Designing an antibody Fv against a DUF4031 protein

The target is a DUF4031 domain-containing protein from Actinomycetota. Its site combines an arginine-rich helix with nearby strands and loops.

Target sequence: MIYVDSPVWPAHGRLWAHLVSDTSLAELHIFAELLGAPRRGFDRDHYDIPSERVPVAIWLGAQATTSRHIARMLRAAGLRRPKHLTTPRPDLPVFLG

Starting design: VH: EVKLEESGGGLVQPGGSMKLSCATSGFTFSNYIMDWVRQSPEKGLEWVAEIYPKSNGGATYYAESVKGRFTISRDDSKRRVYLQMNTLRAEDTGIYYCTGADQWYDYFQYWGQGTLVTVSA VL: DVVMTQTPLSLPVSLGNQASISCRSSQSLDDEFTDRSFHWYLQKPGQSPKLLIYKISNRYSGVPDRFSGSGSGTDFTLKISRVEAEDLGVYFCSQALEETTTFGSGTKLEIK

Modelled complex:
């Protein structure tokens, strides 16, 4: 299943959401291609997508949920380490607006 | 108008069982995350259990203090959430609130008035 | 897991004066994945808790603009610029970042 959270992260003049799979990275990459999300928006276990793409993702079959629930699912699937074991995330990619 | 109404509380002996119910109206229940939060003078507010919409896999989460003893469930056709409490202990005494929020939110948007559970020998 | 420490536990105040309530978490709530998972609730006498401020600083619907929230990391503050009688009650902070939600012990706002 593909999940998306609320687009609340400000970067580069846009708001961003997380796109994940609870099943596999292969499923996520296929869905991201359908969505038109660039591979540079991928970070270990998720894509960052701009707020204007969130309705399209939901139309394509992504399920809306909380960031907290996404984090719980990624840990349960072994796709994300507990917070104290992760390094700080680098800056988001620059997009021309 | 949003309404949450808890029922099923009362007096029970340690080791006993009880089932709480929460009737809801005024929102699209199938899109809501539902929680139970309890309140006691000794511990203040304490989160107990959470259940996600079916569209999110119907996932359930529990506070460590109740894990294995309590079960949260939902009936979307009746717009109700339940808390089955087994192996009750004195420290489970408190007012139990039903809470809800839309699937985007990790805060408790709506609260019921609570139902009192007393676990006493 | 995450302990939320509120100060003061009791806050006597004269009507019309400012009130300030602090909440400290045992670990940082800053996170690149989960946005601002810190909230304030108010429980008025004889009522259930109600959402007051969500995501650190956003007033919930119907909350007067004399309420403001701020903070980051481990330190968070709720301010009431001109306390009114209907503001009396117990204020709770909460975090929802980690696996479990935890609340502060409460701050009772009362007439001096």
């Amino acid at each position: 299943m593909i999940y998306v959270d609320s687009p609340v992260w400000p970067a580069h003049g846009r708001l961003w959401a997380h796109l994940v799979s609870d099943t596999s990275l292969a499923e996520l990459h296929i869905f991201a291609e359908l969505l038109g999300a660039p591979r540079r928006g991928f970070d270990r276990d998720h894509y960052d997508i701009p707020s204007e793409r969130v309705p399209v993702a939901i139309w394509l079959g992504a399920q809306a949920t909380t960031s907290r629930h996404i984090a719980r699912m990624l840990r349960a699937a072994g796709l994300r380490r507990p917070k104290h074991l992760t390094t700080p995330r680098p800056d988001l990619p620059v997009f021309l607006g | 108008e949003v309404k949450l109404e808890e029922s099923g509380g009362g007096l029970v002996q340690p080791g006993g069982s009880m089932k709480l119910s929460c009737a809801t109206s005024g929102f699209t229940f199938s899109n809501y995350i539902m929680d139970w939060v309890r309140q006691s003078p000794e511990k203040g507010l304490e989160w107990v259990a959470e259940i996600y919409p079916k569209s999110n896999g119907g996932a359930t989460y529990y506070a460590e203090s109740v894990k294995g003893r309590f079960t949260i469930s939902r009936d979307d056709s009746k717009r109700r959430v339940y808390l089955q409490m087994n192996t009750l202990r004195a420290e489970d005494t408190g007012i139990y609130y039903c809470t809800g929020a839309d699937q985007w939110y990790d805060y408790f948007q709506y609260w019921g008035q609570g139902t009192l559970v007393t676990v006493s020998a | 897991d995450v302990v939320m420490t509120q100060t003061p536990l009791s806050l006597p105040v004269s009507l019309g004066n400012q009130a300030s309530i602090s909440c400290r978490s045992s670990q940082s709530l800053d996170d690149e994945f989960t946005d601002r998972s810190f909230h304030w609730y108010l429980q008025k006498p004889g009522q259930s808790p109600k959402l007051l401020i969500y995501k650190i600083s956003n007033r919930y619907s119907g909350v007067p603009d004399r309420f403001s929230g701020s903070g980051s990391g481990t330190d968070f503050t709720l301010k009431i610029s001109r306390v009114e009688a209907e503001d009396l009650g117990v204020y709770f902070c909460s975090q929802a970042l980690e696996e479990t939600t935890t609340f502060g012990s409460g701050t009772k706002l009362e007439i001096k």

Numbering is sequential along each chain. Binder residues are marked VH or VL, and unmarked residues are the target's. Nothing here is measured; every structure and outcome is computed.

At the start, VH Trp104 lies against Val4, Asp5, Ser6, Ile58 and Ala64, while VL Phe33 meets His18, His46, Ser67, Ile70 and Arg80. CDR-H2 and CDR-L3 reach the helix around Arg68 and His69. Each candidate edits the working design, the best so far.

Would VL F33Q with VL T34P, both in CDR-L1, hurt the binder's grip? Prediction: yes, it would weaken binding.

VL Gln33 gives up the ring's packing and only grazes Trp9. VL Pro34 keeps Ser67 and adds Trp9 and His18, which apparently cannot compensate. The starting design stays.

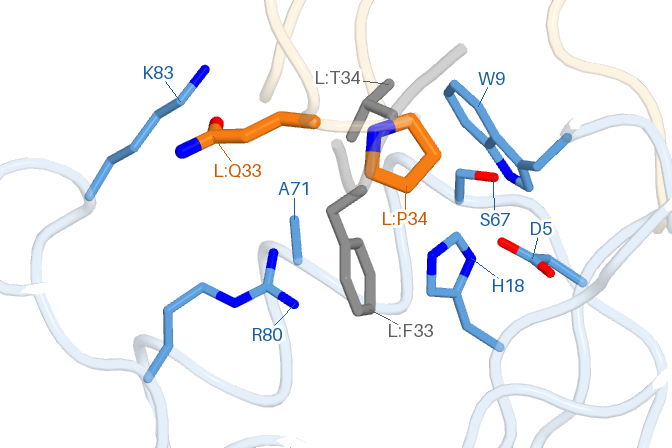
VL F33Q and T34P, with old side chains gray, new ones orange, and target residues including Trp9, His18 and Ser67 blue. Only one of the repeated predictions is pictured each time, with dashes for its possible hydrogen bonds; the text counts only contacts that most of the models share.

Do VH N56L and VL A96L render the binder less effective? Prediction: yes, less effective.

In CDR-H2, VH Asn56 hydrogen-bonds to Thr65 and the Ala64 backbone. Leucine packs nearby but has no amide to make those bonds. In CDR-L3, VL Leu96 rests against Arg68 without the earlier backbone hydrogen bond. The lost bonds may be the cost, and neither edit is kept.

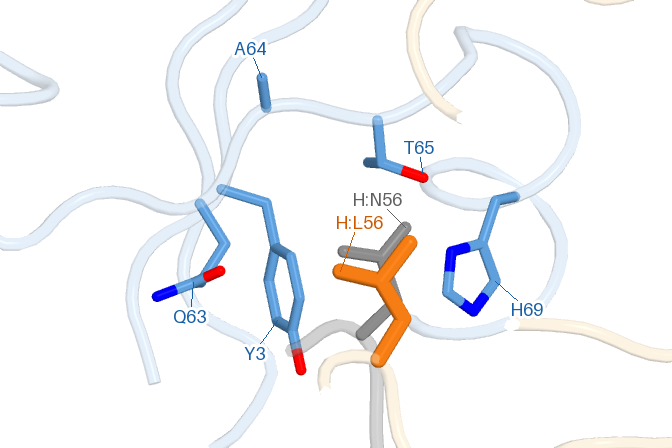
VH N56L near Ala64, Thr65 and His69.

What's the binding verdict on VH W104Q with VL T34D? Prediction: unfavorable, with much weaker binding.

The candidate cannot be placed reliably on the target, so its contacts are unknown. Removing the broad CDR-H3 ring is a plausible cause, though the new acid replaces a threonine that touched Ser67 and could also matter. Both are dropped.

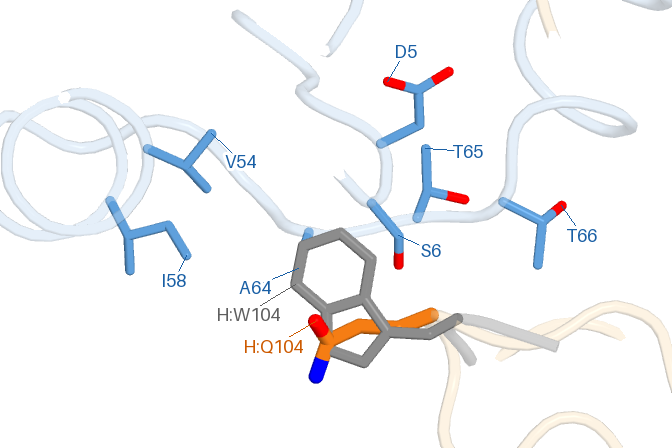
VH W104Q with Asp5, Ser6, Ile58 and Ala64.

Would VH I33V with VL F33W loosen the binder's hold? Prediction: yes, binding would weaken.

In CDR-H1, VH Val33 loses only a faint touch on Thr66. VL Trp33 reaches Val20, Ala71 and Leu74 but leaves Ser67, while VL Glu98 and VL Glu99 lose backbone bonds to Arg68. The larger ring may shift the fit. The pair is set aside.

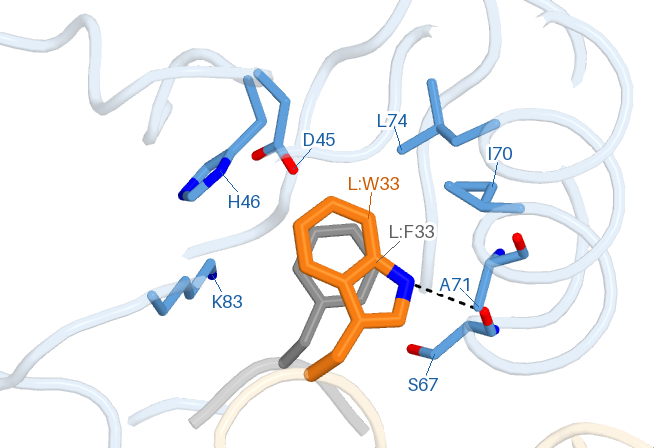
VL F33W among His46, Ile70, Ala71 and Leu74.

Do VH Q103V and VL L97S make the binder less effective? Prediction: no, more effective.

In CDR-H3, VH Val103 preserves the Ala64 contact and the backbone bond to Thr66, and its branched side chain may steady the loop. VL Ser97 trades packing against Lys83 for a backbone bond to Arg68, and VL Glu32 gains a salt bridge to Arg80, although it also nears acidic Asp43 and Asp45. Both edits enter the working design.

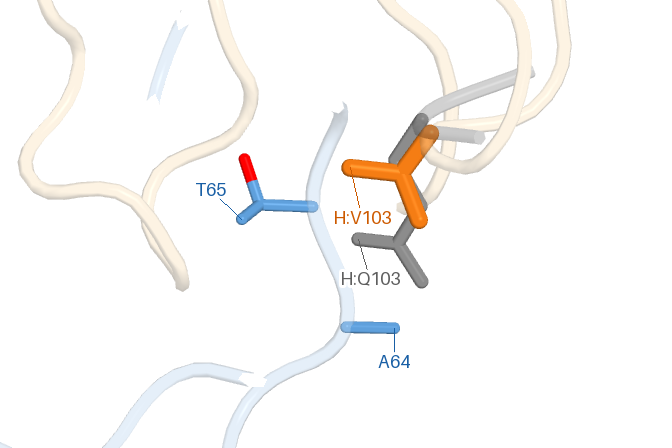
VH Q103V beside Ala64 and Thr65.

What's the verdict on VH G58Y with VH W104F? Prediction: favorable, with stronger binding.

VH position 58, in CDR-H2, makes no lasting contact before or after. VH Phe104 stays aromatic and retains Asp5, Ser6 and Ala64, but lets go of Val4 and Ile58. The contacts do not explain the gain. Both edits are carried forward.

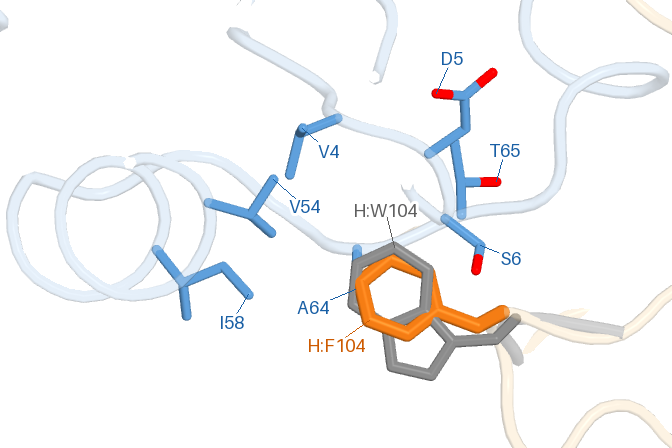
VH W104F with Val4, Asp5, Ser6, Ile58 and Ala64.

Would VH S55Q with VH Y105D hurt the grip? Prediction: yes, it would weaken binding greatly.

VH Gln55 bonds to the Ala64 backbone, where serine only skimmed Tyr3 and Gln63, but neighboring VH Asn56 loses its bond to Thr65. VH position 105 hardly meets Thr66 either way. These small changes leave so large a drop unexplained; perhaps the tyrosine supports CDR-H3. Neither edit stays.

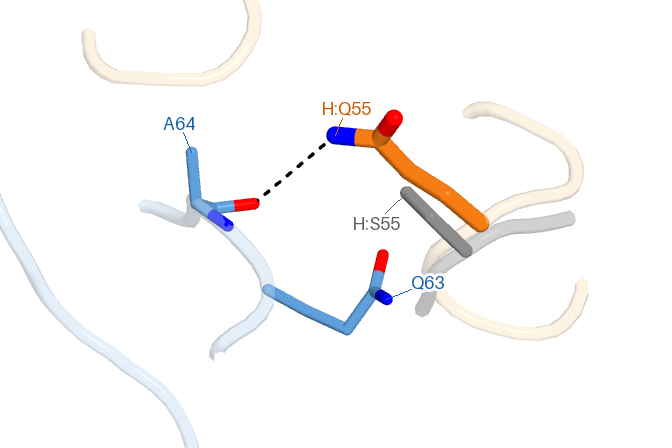
VH S55Q beside Gln63 and Ala64.

Do VL D35G and VL K55N render the binder less effective? Prediction: no, more effective.

VL Gly35 only brushes Trp9, as the aspartate did. In CDR-L2, VL Asn55 settles against Val8, whereas lysine had no stable partner. VH Phe104 also picks up Val4 and Ile58, and VL Thr34 regains Ser67, suggesting a closer overall fit. The working design takes both edits.

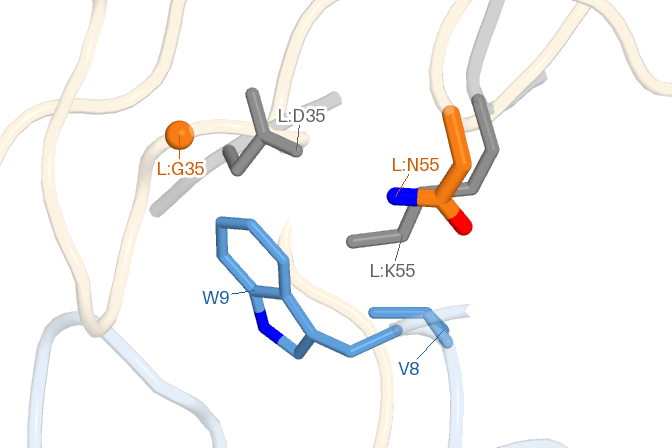
VL K55N and D35G near Val8 and Trp9.

What's the binding verdict on VH V103Q with VH F104Y? Prediction: unfavorable, with weaker binding.

VH Gln103 restores a backbone bond to Thr66 that the working design by now lacks. VH Tyr104 adds a backbone bond to Ser6 but loses Val4. Its hydroxyl may suit this partly nonpolar patch poorly. Both edits are discarded.

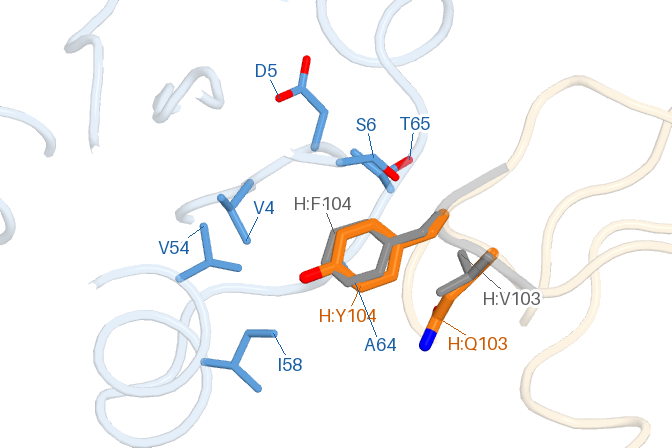
VH F104Y and V103Q with Val4, Ser6 and Ala64.

Would VH F104Y hurt the grip when paired with VL E98D? Prediction: yes, it would weaken binding.

VH Tyr104 again loses Val4. The shorter VL Asp98 keeps the Arg75 salt bridge but no longer packs along Arg72 and Arg75. Two setbacks cast suspicion on the tyrosine, though neither isolates it. The working design is unchanged.

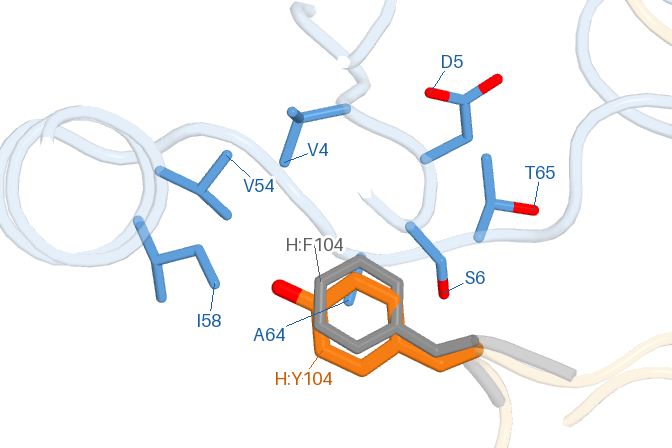
VH F104Y near Val4, Ser6 and Ile58.

Do VL D31V and VL F33Q leave the binder less effective? Prediction: yes, far less effective.

VL Val31 firms up a marginal contact with Trp9, but VL Gln33 holds nothing steadily. The phenylalanine's pocket, which now includes Ala71 and Leu74, is vacated, probably because a flexible amide is a poor match for its nonpolar walls. Neither edit is kept.

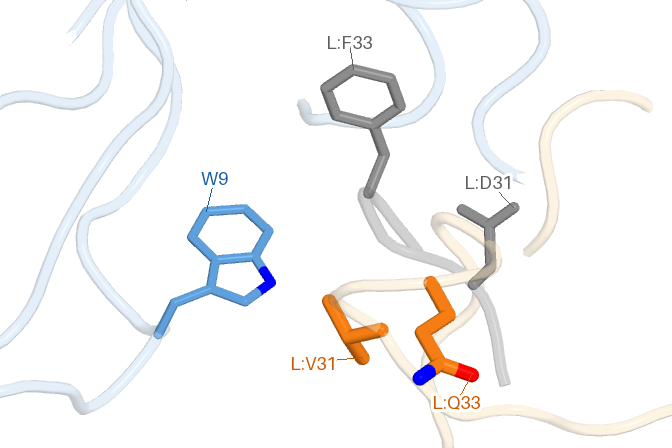
VL F33Q and D31V near Trp9, with the old binder laid onto the new pose.

What's the verdict on VH F104K with VL F33Q? Prediction: unfavorable, with far weaker binding.

VH Lys104 makes just a backbone bond to Ser6, and VL Gln33 touches only Arg80. VL Glu32 loses its salt bridges to Arg44 and Arg80. A new bridge from VL Asp31 to Lys83 seems little recompense for losing both rings, and the pair is dropped.

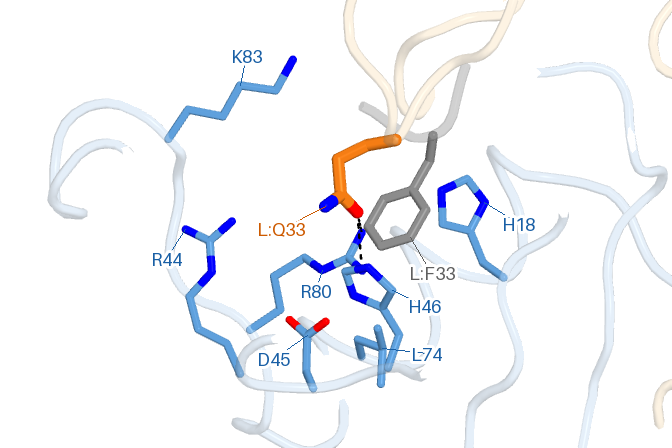
VL F33Q with His18, His46, Leu74 and Arg80.

Would VH S55A with VH N56D hurt the binder's hold? Prediction: yes, binding would weaken sharply.

No dependable pose emerges. VH Ser55 contributes little contact, whereas VH Asn56 bonds to Ala64 and Thr65. Aspartate has a similar shape but adds charge and lacks the side-chain hydrogen-bond donor, a possible explanation. The working design stands.

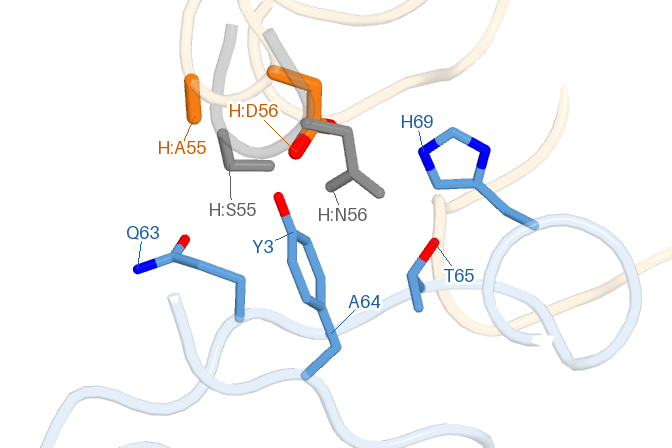
VH N56D and S55A near Ala64, Thr65 and His69, with the candidate laid onto the earlier pose.

Do VH S55G and VH F104D render the binder less effective? Prediction: yes, much less effective.

VH Gly55 remains at the fringe, by Gln63. VH Asp104 bonds to Ser6 through its backbone but loses all the ring's packing. A small acid is probably unwelcome beside Val4, Ile58 and negatively charged Asp5. Both edits are left behind.

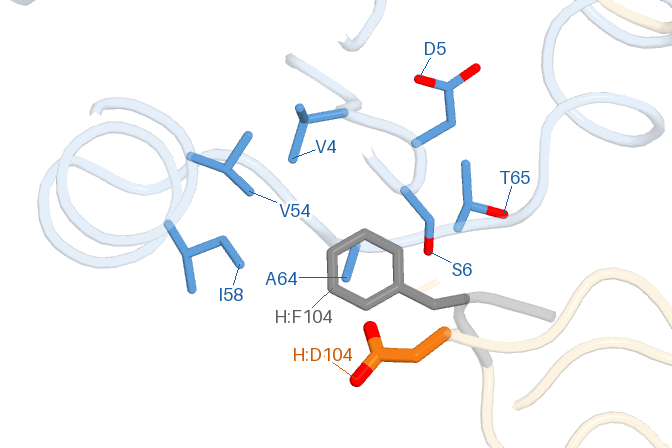
VH F104D with Val4, Asp5, Ser6 and Ile58.

What's the binding verdict on VH Y52R with VL F33Y? Prediction: unfavorable, with much weaker binding.

In CDR-H2, VH Arg52 keeps Thr66 and His69 and adds a bond to Thr65. VL Tyr33 gains hydrogen bonds to Asp45 and His46, while some packing on Arg80 and Val8 is lost elsewhere. The contacts alone do not account for the drop. Burying a hydroxyl, or adding positive charge near the basic helix, may cost more than the bonds return. Neither edit is adopted.

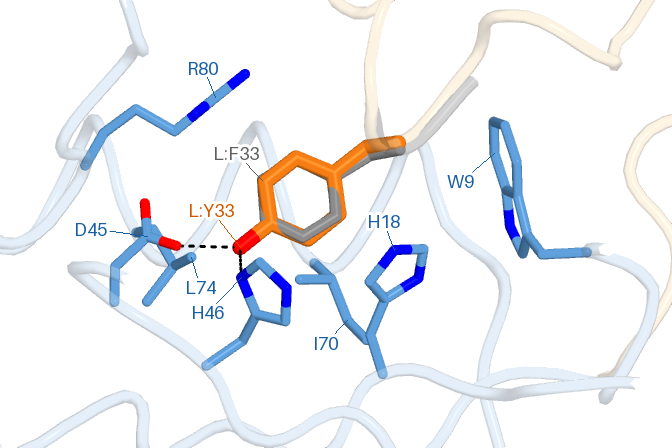
VL F33Y among His18, Asp45, His46 and Arg80.

Would VL F33L with VL T100Y hurt the grip? Prediction: yes, it would weaken binding.

VL Leu33 stays in the pocket but loses packing against His46, Ser67 and Leu74, suggesting that it underfills the space. In CDR-L3, VL Tyr100 loses the backbone bond to Arg68. The working design is retained.

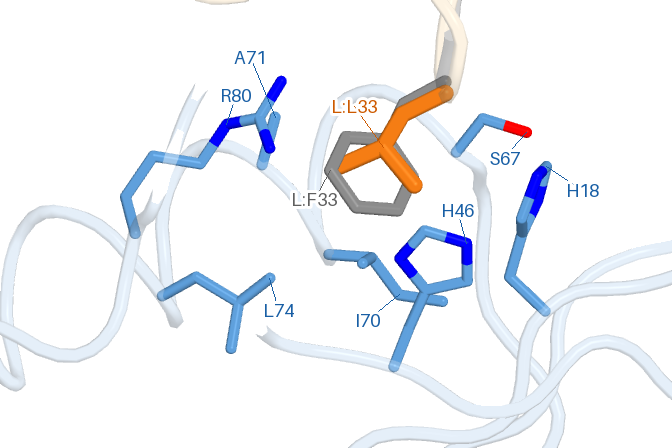
VL F33L with His18, His46, Ile70 and Leu74.

The best design carries VH G58Y, Q103V and W104F with VL D35G, K55N and L97S. It is predicted to bind far better than the start, and its interface is modelled with confidence.

Final design: VH: EVKLEESGGGLVQPGGSMKLSCATSGFTFSNYIMDWVRQSPEKGLEWVAEIYPKSNGYATYYAESVKGRFTISRDDSKRRVYLQMNTLRAEDTGIYYCTGADVFYDYFQYWGQGTLVTVSA VL: DVVMTQTPLSLPVSLGNQASISCRSSQSLDDEFTGRSFHWYLQKPGQSPKLLIYNISNRYSGVPDRFSGSGSGTDFTLKISRVEAEDLGVYFCSQASEETTTFGSGTKLEIK

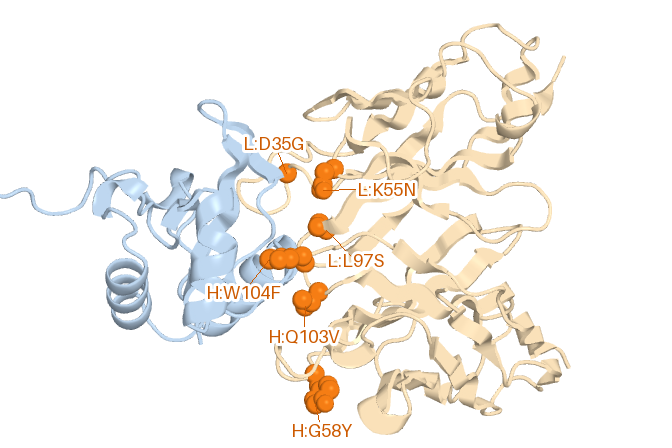
The final complex, with the target pale blue, the binder pale orange and side chains that differ from the start as orange spheres.

Because the edits come in pairs, lessons about single positions are inferences. The predictions favor two phenylalanine anchors: VL Phe33 among His18, His46, Ile70, Leu74 and Arg80, and VH Phe104 against Val4, Ile58 and Ala64. Around them, they favor an amide at VH 56 to bond with Ala64 and Thr65, and compact side chains at VH 103 and VL 35, 55 and 97. The favored design also keeps VH Tyr52 and VH Tyr61 on His69, CDR-L3 backbone bonds to Arg68, and acids facing arginines: VH Glu50 with Arg72, VL Glu98 with Arg75, and VL Glu32 with Arg44 and Arg80.

The predictions disfavor polar or charged replacements at either anchor, even tyrosine, as well as a larger or smaller side chain at VL 33. Extra hydrogen bonds do not appear to make up for disturbed packing on this target.